# Reading a minibinder's interface with 5-formyltetrahydrofolate cyclo-ligase

A methionine projects from a strand of the target, 5-formyltetrahydrofolate cyclo-ligase from Teredinibacter, into a nonpolar patch bordered by arginines. Here we compare mutants of a 91-residue minibinder that faces this site. Every structure and every change in binding is computed, not measured.

Target sequence: MNKHLLRSQLRKARRALTSSQQQQAAVAIYSQILHQHTFRSAKNIAVYIANDGEISPHLIARTARKLGKQVYLPVVQRDRLRFRIAPAGAKMWRNRFQIPEPLPKYADVPGDCLDLVLMPLVGFDKWGNRLGMGGGFYDRTFACNHLRPKLVGLAHHLQEVDSLLVDNWDIPLDAVATDRQWLSV

Starting binder: ISEEDLDWEDFFLVNKVLAGLEAADPDRVANWEKRDIAALILYMGTGDESALDDLDPEIRELALEIAEEHGPELVARHAESFEEFVERQNQ

Predicted complex (target, then binder):
């Protein structure tokens, strides 16, 4: 199955989840990550604002903020990402792609300044290979082999597939967390 | 409520509520903006219809219907997030 068809199928499946199922998944994935050393030791953490049926890290982000961790959100810079600090109350704007980001007055850092990056997946397999939206933003951002941040993909369990074809430029994940498991890679 | 008044944590709640409404009936909220969802959330969280005053009349009517149909469940499911959202809007 080509990657375009697989993306379409998996996105449709996650969008079909009900509000109750999405909330249960958000609670469950929070439970999977809360006690992980990777999360407990991280001071600088990037999250994302869930969209398009993505499993939501909002409970993780809220707890990170309450524990005094610095929370960052991805911002588009050319063909890759930087990470903008998102303090409590930080207002949002839409960039030229109509993607919400914290206001430009907040500081941007490169990804290698982070301890942990939580990133959305469209699909994954048991070896930690991942399928994203196809833009390659995370891959290009972390291609330089300065792997200071732990890279953890977040997904619903229904986004697991038997195997994925990988390209040489695909970055490896350190883990995949779902509503049912923590998969160390 | 304007979209520029929302912080990054508000966007989590807005997106989650919108996704749930789309899953129930995608046509009903197809042309809603984030600020429309935020107004609905404020109304459901406070019971104060003035939260809906700036909505287009068609959207306001749908918001009242949605709140009657889904409001108790959404408020119960997301109670803490709704309370925090209402608090932030009172700033």
């Amino acid at each position: 199955m080509n990657k375009h068809l697989l993306r379409s199928q998996l996105r449709k499946a996650r969008r079909a989840l009900t509000s109750s199922q999405q909330q249960q998944a958000a609670v469950a994935i929070y439970s999977q990550i809360l006690h992980q050393h990777t999360f407990r030791s991280a001071k600088n953490i990037a999250v994302y604002i869930a969209n398009d049926g993505e499993i939501s890290p909002h409970l993780i982000a809220r707890t990170a903020r309450k524990l005094g961790k610095q929370v960052y959100l991805p911002v588009v810079q050319r063909d890759r990402l930087r990470f903008r600090i998102a303090p409590a109350g930080a207002k949002m704007w839409r960039n030229r792609f109509q993607i919400p980001e914290p206001l430009p007055k907040y500081a941007d850092v490169p990804g290698d300044c982070l301890d942990l990056v939580l990133m959305p997946l469209v699909g994954f397999d048991k070896w930690g290979n991942r399928l994203g939206m196809g833009g390659g933003f995370y891959d290009r951002t972390f291609a330089c082999n300065h792997l200071r941040p732990k890279l953890v993909g977040l997904a619903h369990h229904l986004q697991e597939v038997d195997s994925l074809l990988v390209d040489n430029w695909d970055i490896p994940l350190d883990a995949v967390a779902t509503d049912r498991q923590w998969l160390s890679v | 409520i304007s979209e520029e008044d929302l912080d990054w944590e508000d966007f989590f709640l807005v997106n989650k509520v919108l996704a749930g409404l789309e899953a129930a009936d995608p046509d009903r909220v197809a042309n809603w903006e984030k600020r429309d969802i935020a107004a609905l959330i404020l109304y459901m969280g406070t019971g104060d219809e003035s939260a809906l005053d700036d909505l287009d009349p068609e959207i306001r009517e749908l918001a009242l219907e949605i709140a009657e149909e889904h409001g108790p469940e959404l408020v119960a499911r997301h109670a803490e997030s709704f309370e925090e959202f209402v608090e932030r809007q009172n700033q």

Each mutant is made from, and compared with, the best design so far, called the template. Mutations are always in the binder.

## E84R

True or false: E84R is predicted to cost the binder some binding. True, and a great deal of it. E84, on binder helix 4, forms a salt bridge with target R62. The mutant has no reliable pose, plausibly because arginine turns attraction into repulsion.

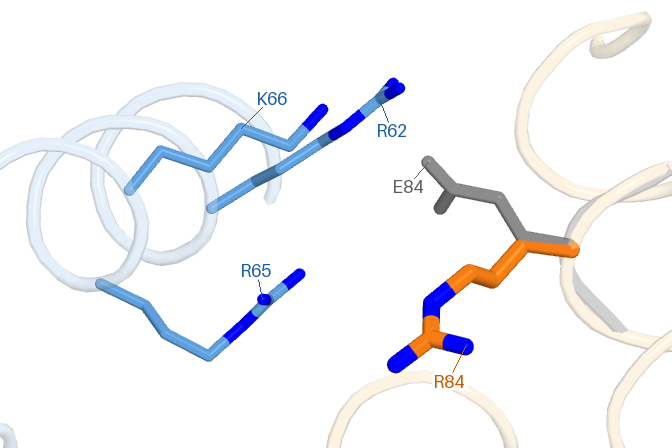
E84R laid onto the template's pose near R62, R65 and K66, with the old side chain gray, the new one orange and target residues blue. Here and below, any dashes link polar atoms that lie close in one sampled model; some don't hold up in repeat predictions, and the text doesn't count them.

## F12I

Would you expect F12I to bind less well than the template? Yes, far weaker binding is predicted. F12, on binder helix 1, nestles against target Y48, I49, P57, H58 and A61. The mutant cannot be placed confidently; a smaller, branched side chain probably fills this space poorly.

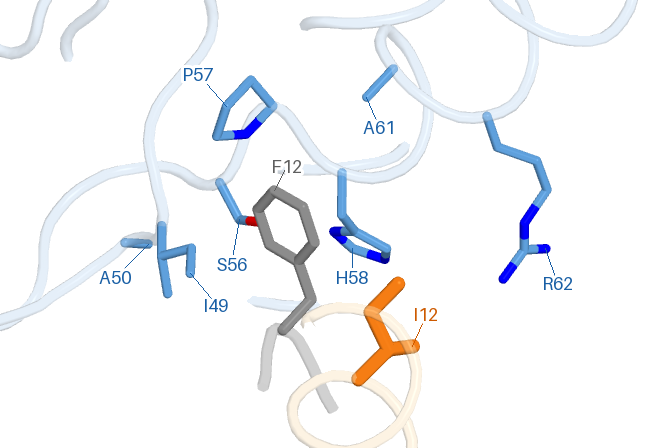
F12I among target residues including I49, P57, H58 and A61.

## E9W

If you order E9W, should you expect better or worse binding than the template's? Much worse, by prediction. Binder E9 pairs with target R65. Tryptophan removes that charge and adds bulk, either of which could explain why no clear pose emerges.

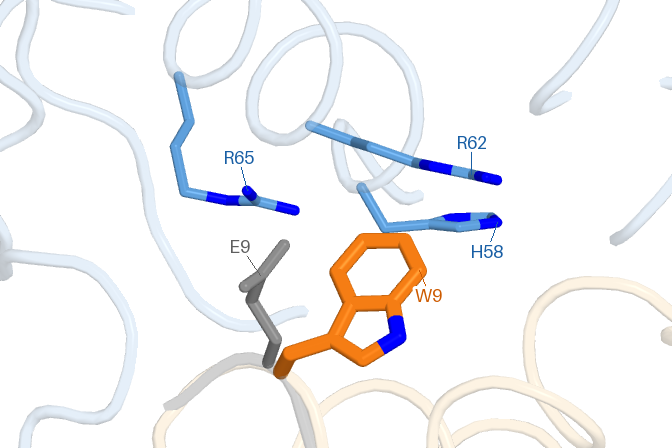
E9W overlaid on the template's pose, beside target H58, R62 and R65.

## E3D and K34R

Do E3D and K34R together compromise recognition of the target? Yes, predicted recognition suffers badly. Binder E3 forms a salt bridge with target R94, while binder K34 holds a like charge near it. Aspartate may fall short, and arginine keeps the positive charge, but the pose is uncertain and neither mutation is tested alone.

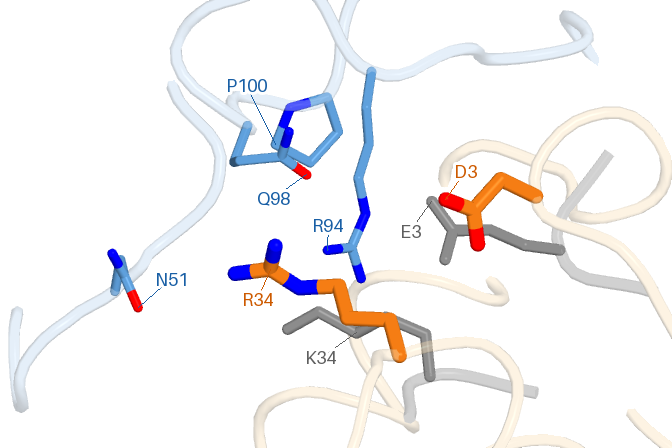
E3D and K34R with target N51, R94, Q98 and P100.

## E84W

If the template acquires E84W, which way does binding move? Sharply downward in the prediction, with no dependable pose. A neutral replacement fails here just as a positive one does, suggesting that the salt bridge to target R62 itself matters.

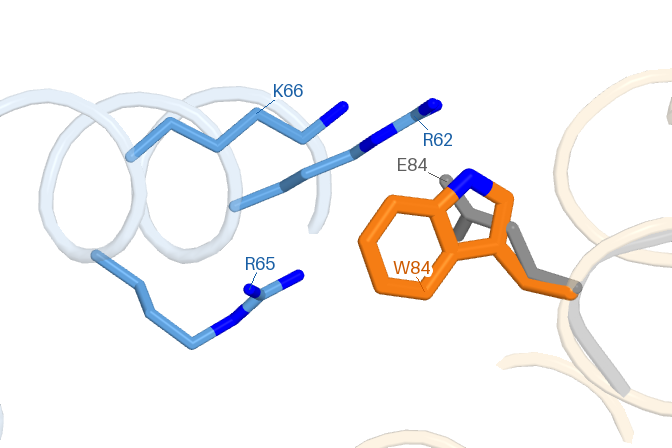
E84W placed on the template's pose, near target R62, R65 and K66.

## L6F

Is L6F worth pursuing for binding? No, it is predicted to bind far worse. L6, in a binder loop, only grazes target K91 and M92, yet the mutant has no convincing placement. Such light contacts do not explain the loss.

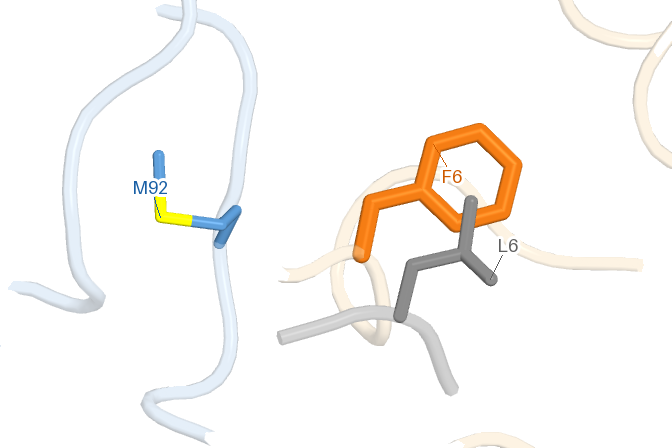
L6F beside target M92.

## L6Y and F12V

True or false: combining L6Y with F12V costs predicted binding. True, the loss is large and the pose unresolved. The binder gains a ring near target M92 and loses the one against target I49 and H58. Either could be responsible, since both positions have already proved sensitive.

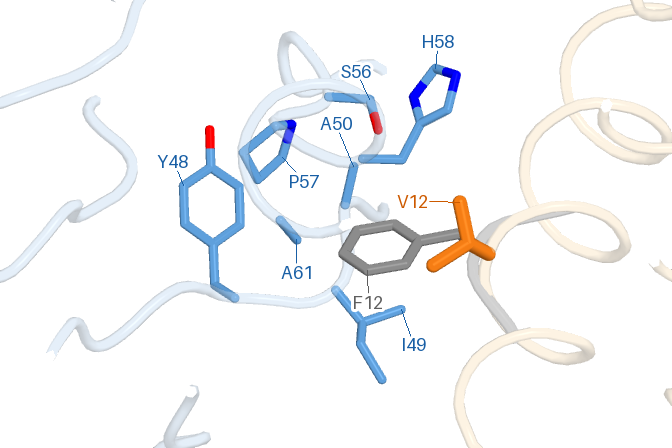
F12V laid onto the template's pose, with target residues including Y48, I49, P57 and H58.

## F12D

Would you anticipate weaker binding from F12D than from the template? Yes, much weaker binding is computed, without a trustworthy pose. Aspartate would probably leave the space by target Y48, I49 and P57 unfilled, and burying its charge means shedding water at a cost.

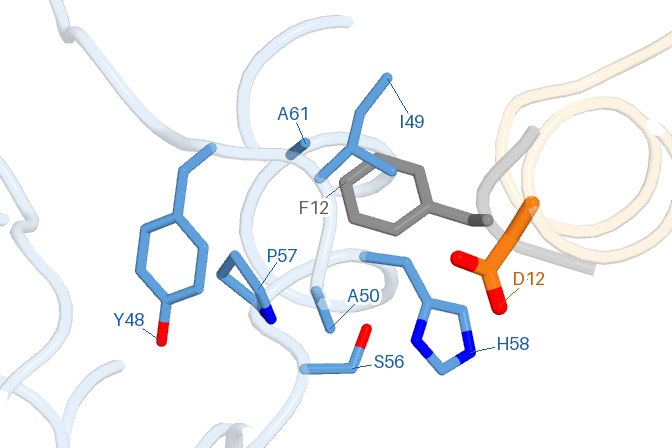
F12D with target residues including Y48, I49, P57 and A61.

## E80L

Suppose you are considering E80L: does it bind better or worse than the template? Predicted binding drops steeply. Binder E80 both rests against target R62 and pairs with its charge. Leucine could offer only the packing, which may be why the mutant finds no definite pose.

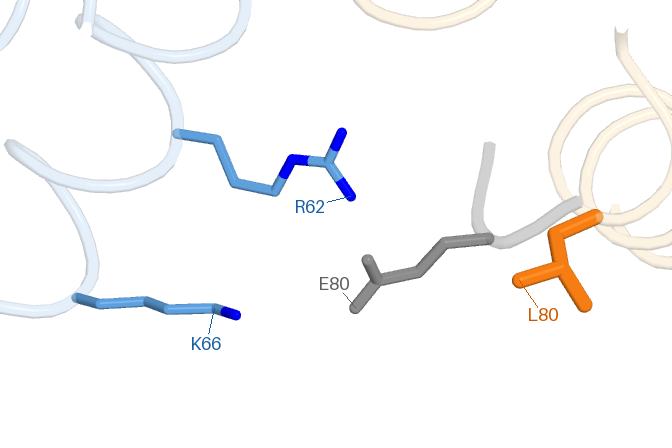
E80L near target R62 and K66.

## H78Y

Does H78Y compromise recognition of the target? Yes, modelled recognition is severely impaired. Binder H78 lies against target Q23. Tyrosine may be too long for that spot, though the mutant's placement is too uncertain to confirm a clash.

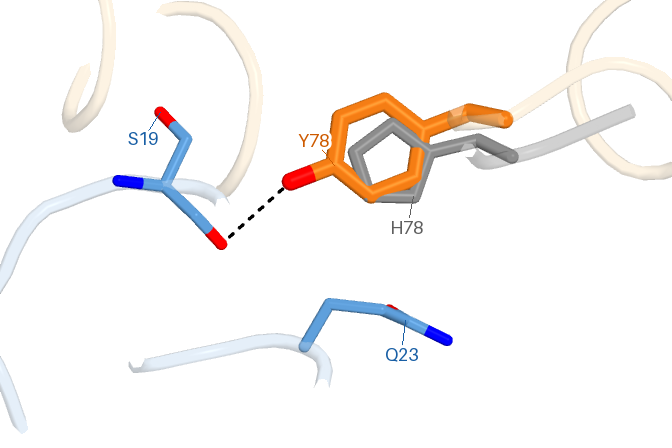
H78Y beside target S19 and Q23.

## W8E

Give the template W8E, and where does binding go? Far downward, according to the prediction. Binder W8 fills a pocket of target A61, V71, L73, A86, A90 and M92, and hydrogen bonds to the backbone of target A86 and P87. No reliable pose remains, probably because a charge suits these nonpolar surroundings poorly.

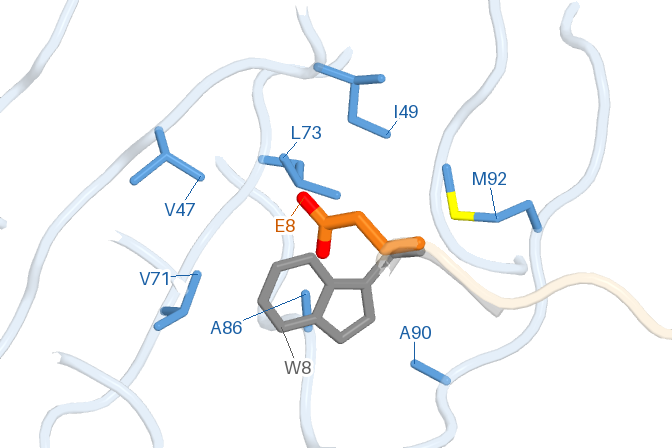
W8E overlaid on the template's pose, among target residues including V71, L73, A86 and M92.

## E4S and K16E

Is the mutant with E4S and K16E worth pursuing? Yes, it is predicted to bind better, and it becomes the template. Binder K16 hydrogen bonds to target Q23 and H58; E16 bonds to target S56 and H58 and still leans on the histidine. Binder S4 brushes target K91, as E4 does, and also M92.

An acid plausibly suits this arginine-rich face better than lysine, but the mutations arrive together, so neither earns sole credit.

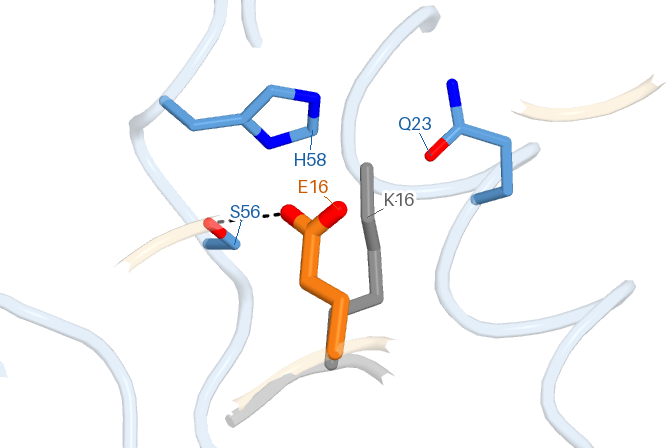
K16E with target Q23, S56 and H58.

## L6Q

True or false: L6Q is expected to weaken binding. True, and greatly. In this template, binder L6 makes a backbone-to-backbone hydrogen bond with target M92. Glutamine could make the same bond, so the contacts leave both the loss and the uncertain pose unexplained.

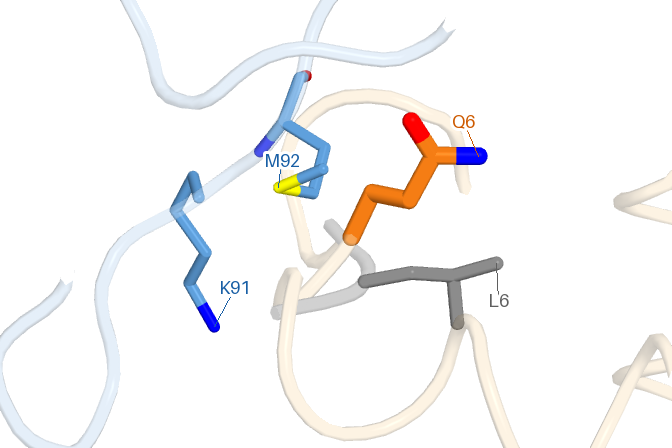
L6Q placed on the template's pose, beside target K91 and M92.

## W8V

Would you expect W8V to bind less well than the template? No, better binding is predicted, and W8V is carried forward. Valine gives up most of tryptophan's pocket contacts, keeping the packing against target M92 and the backbone hydrogen bond with target A90.

Elsewhere, binder E9 gains a hydrogen bond to target H58 and binder N15 meets target I49, while binder F12 loses target P57 and A61. Perhaps a small nonpolar residue lets helix 1 settle differently, without the charge penalty of glutamate.

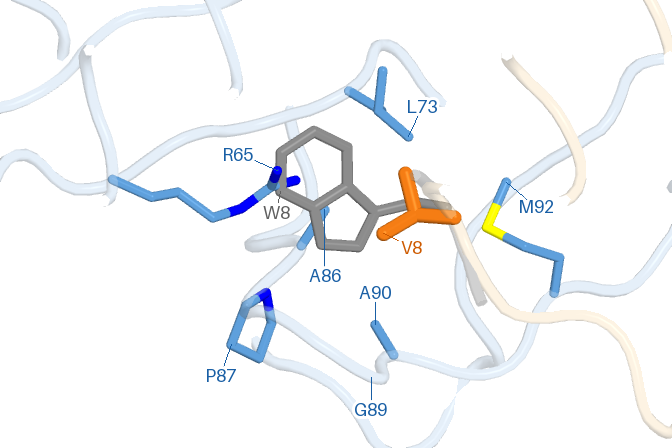
W8V with target residues including L73, A86, A90 and M92.

## F11W

If you order F11W, should it bind better or worse than the template? Better, by prediction, so it becomes the template. Binder F11 touches target M92 and P100; W11 keeps both and reaches target I49 and R94. The broader ring probably covers more of the patch. Binder K34 also no longer sits close to target R94, which may ease repulsion.

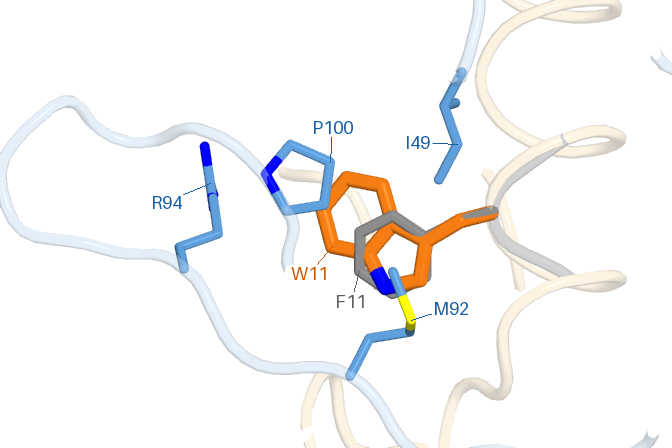
F11W with target I49, M92, R94 and P100.

## W11I and F12L

Do W11I and F12L together compromise recognition? Yes, predicted recognition falls heavily, and no firm pose survives. In the template, these binder rings together cover target Y48, I49, H58, M92, R94 and P100. Smaller aliphatic side chains probably cannot match that coverage, though their separate effects are unknown.

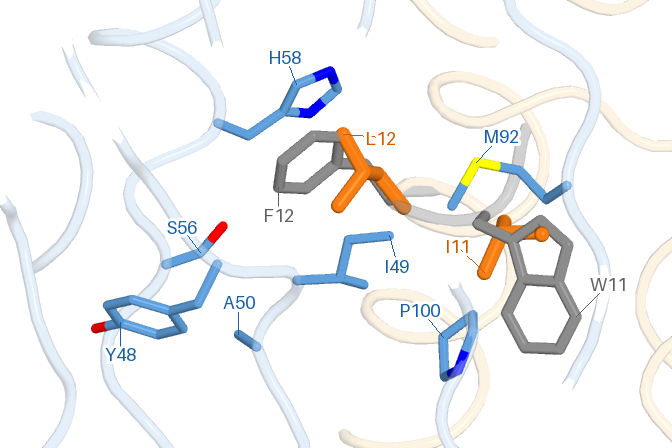
W11I and F12L laid onto the template's pose, with target residues including Y48, I49, H58, M92 and P100.

## R77D

If the template acquires R77D, which way does binding move? Upward in the prediction, and the mutation is kept. Binder R77 lies against target S19, S20 and Q23. D77 keeps contact with both serines, and hydrogen bonds to S19 and the backbone of S20.

These serines begin a target helix, where free backbone NH groups often welcome a short carboxylate. That may outweigh losses elsewhere: the backbone bond from binder L6 to target M92, a salt bridge from binder E9 to target R62, and the hydrogen bond from binder E16 to target H58.

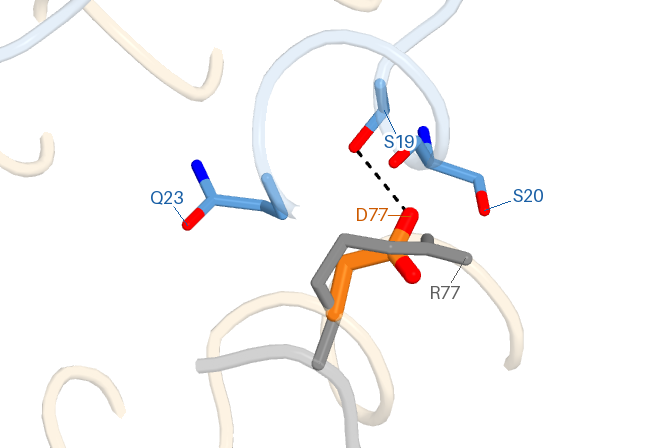
R77D beside target S19, S20 and Q23.

## What this target wants from a binder

The best design carries E4S, W8V, F11W, K16E and R77D. Its interface is confidently modelled, and it is predicted to bind far better than the start.

Final binder: ISESDLDVEDWFLVNEVLAGLEAADPDRVANWEKRDIAALILYMGTGDESALDDLDPEIRELALEIAEEHGPELVADHAESFEEFVERQNQ

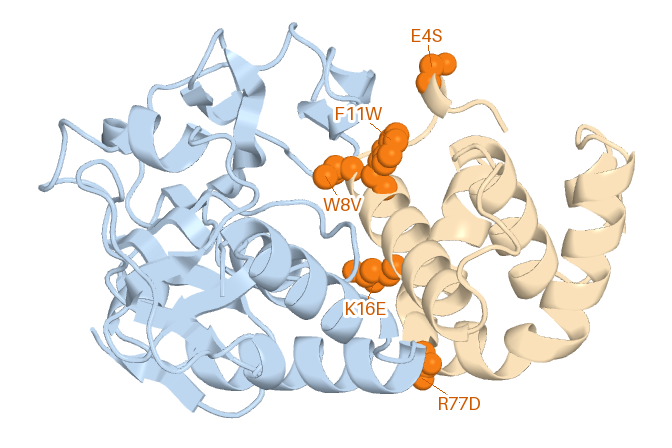
The whole final complex, with the target pale blue, the binder pale orange and side chains that differ from the start as orange spheres.

On binder helix 1, the predictions favor an aromatic pair: W11 against target M92, R94 and P100, and F12 against target Y48, I49, P57 and H58. Binder position 8 does best with valine among the residues tried, while binder N15, never varied, hydrogen bonds to the backbone of target A50.

Around this core, the predictions favor acids. Binder E3 pairs with target R94, binder E9 with target R65, and binder E80 and E84 with target R62. Binder E16 and D77 hydrogen bond to target S56 and S19, respectively.

The predictions argue against removing the acids that face arginines, replacing the ring at binder position 12 with something smaller, or putting an acid at position 8. They also favor leaving binder L6 and H78 in place, modest as their contacts look.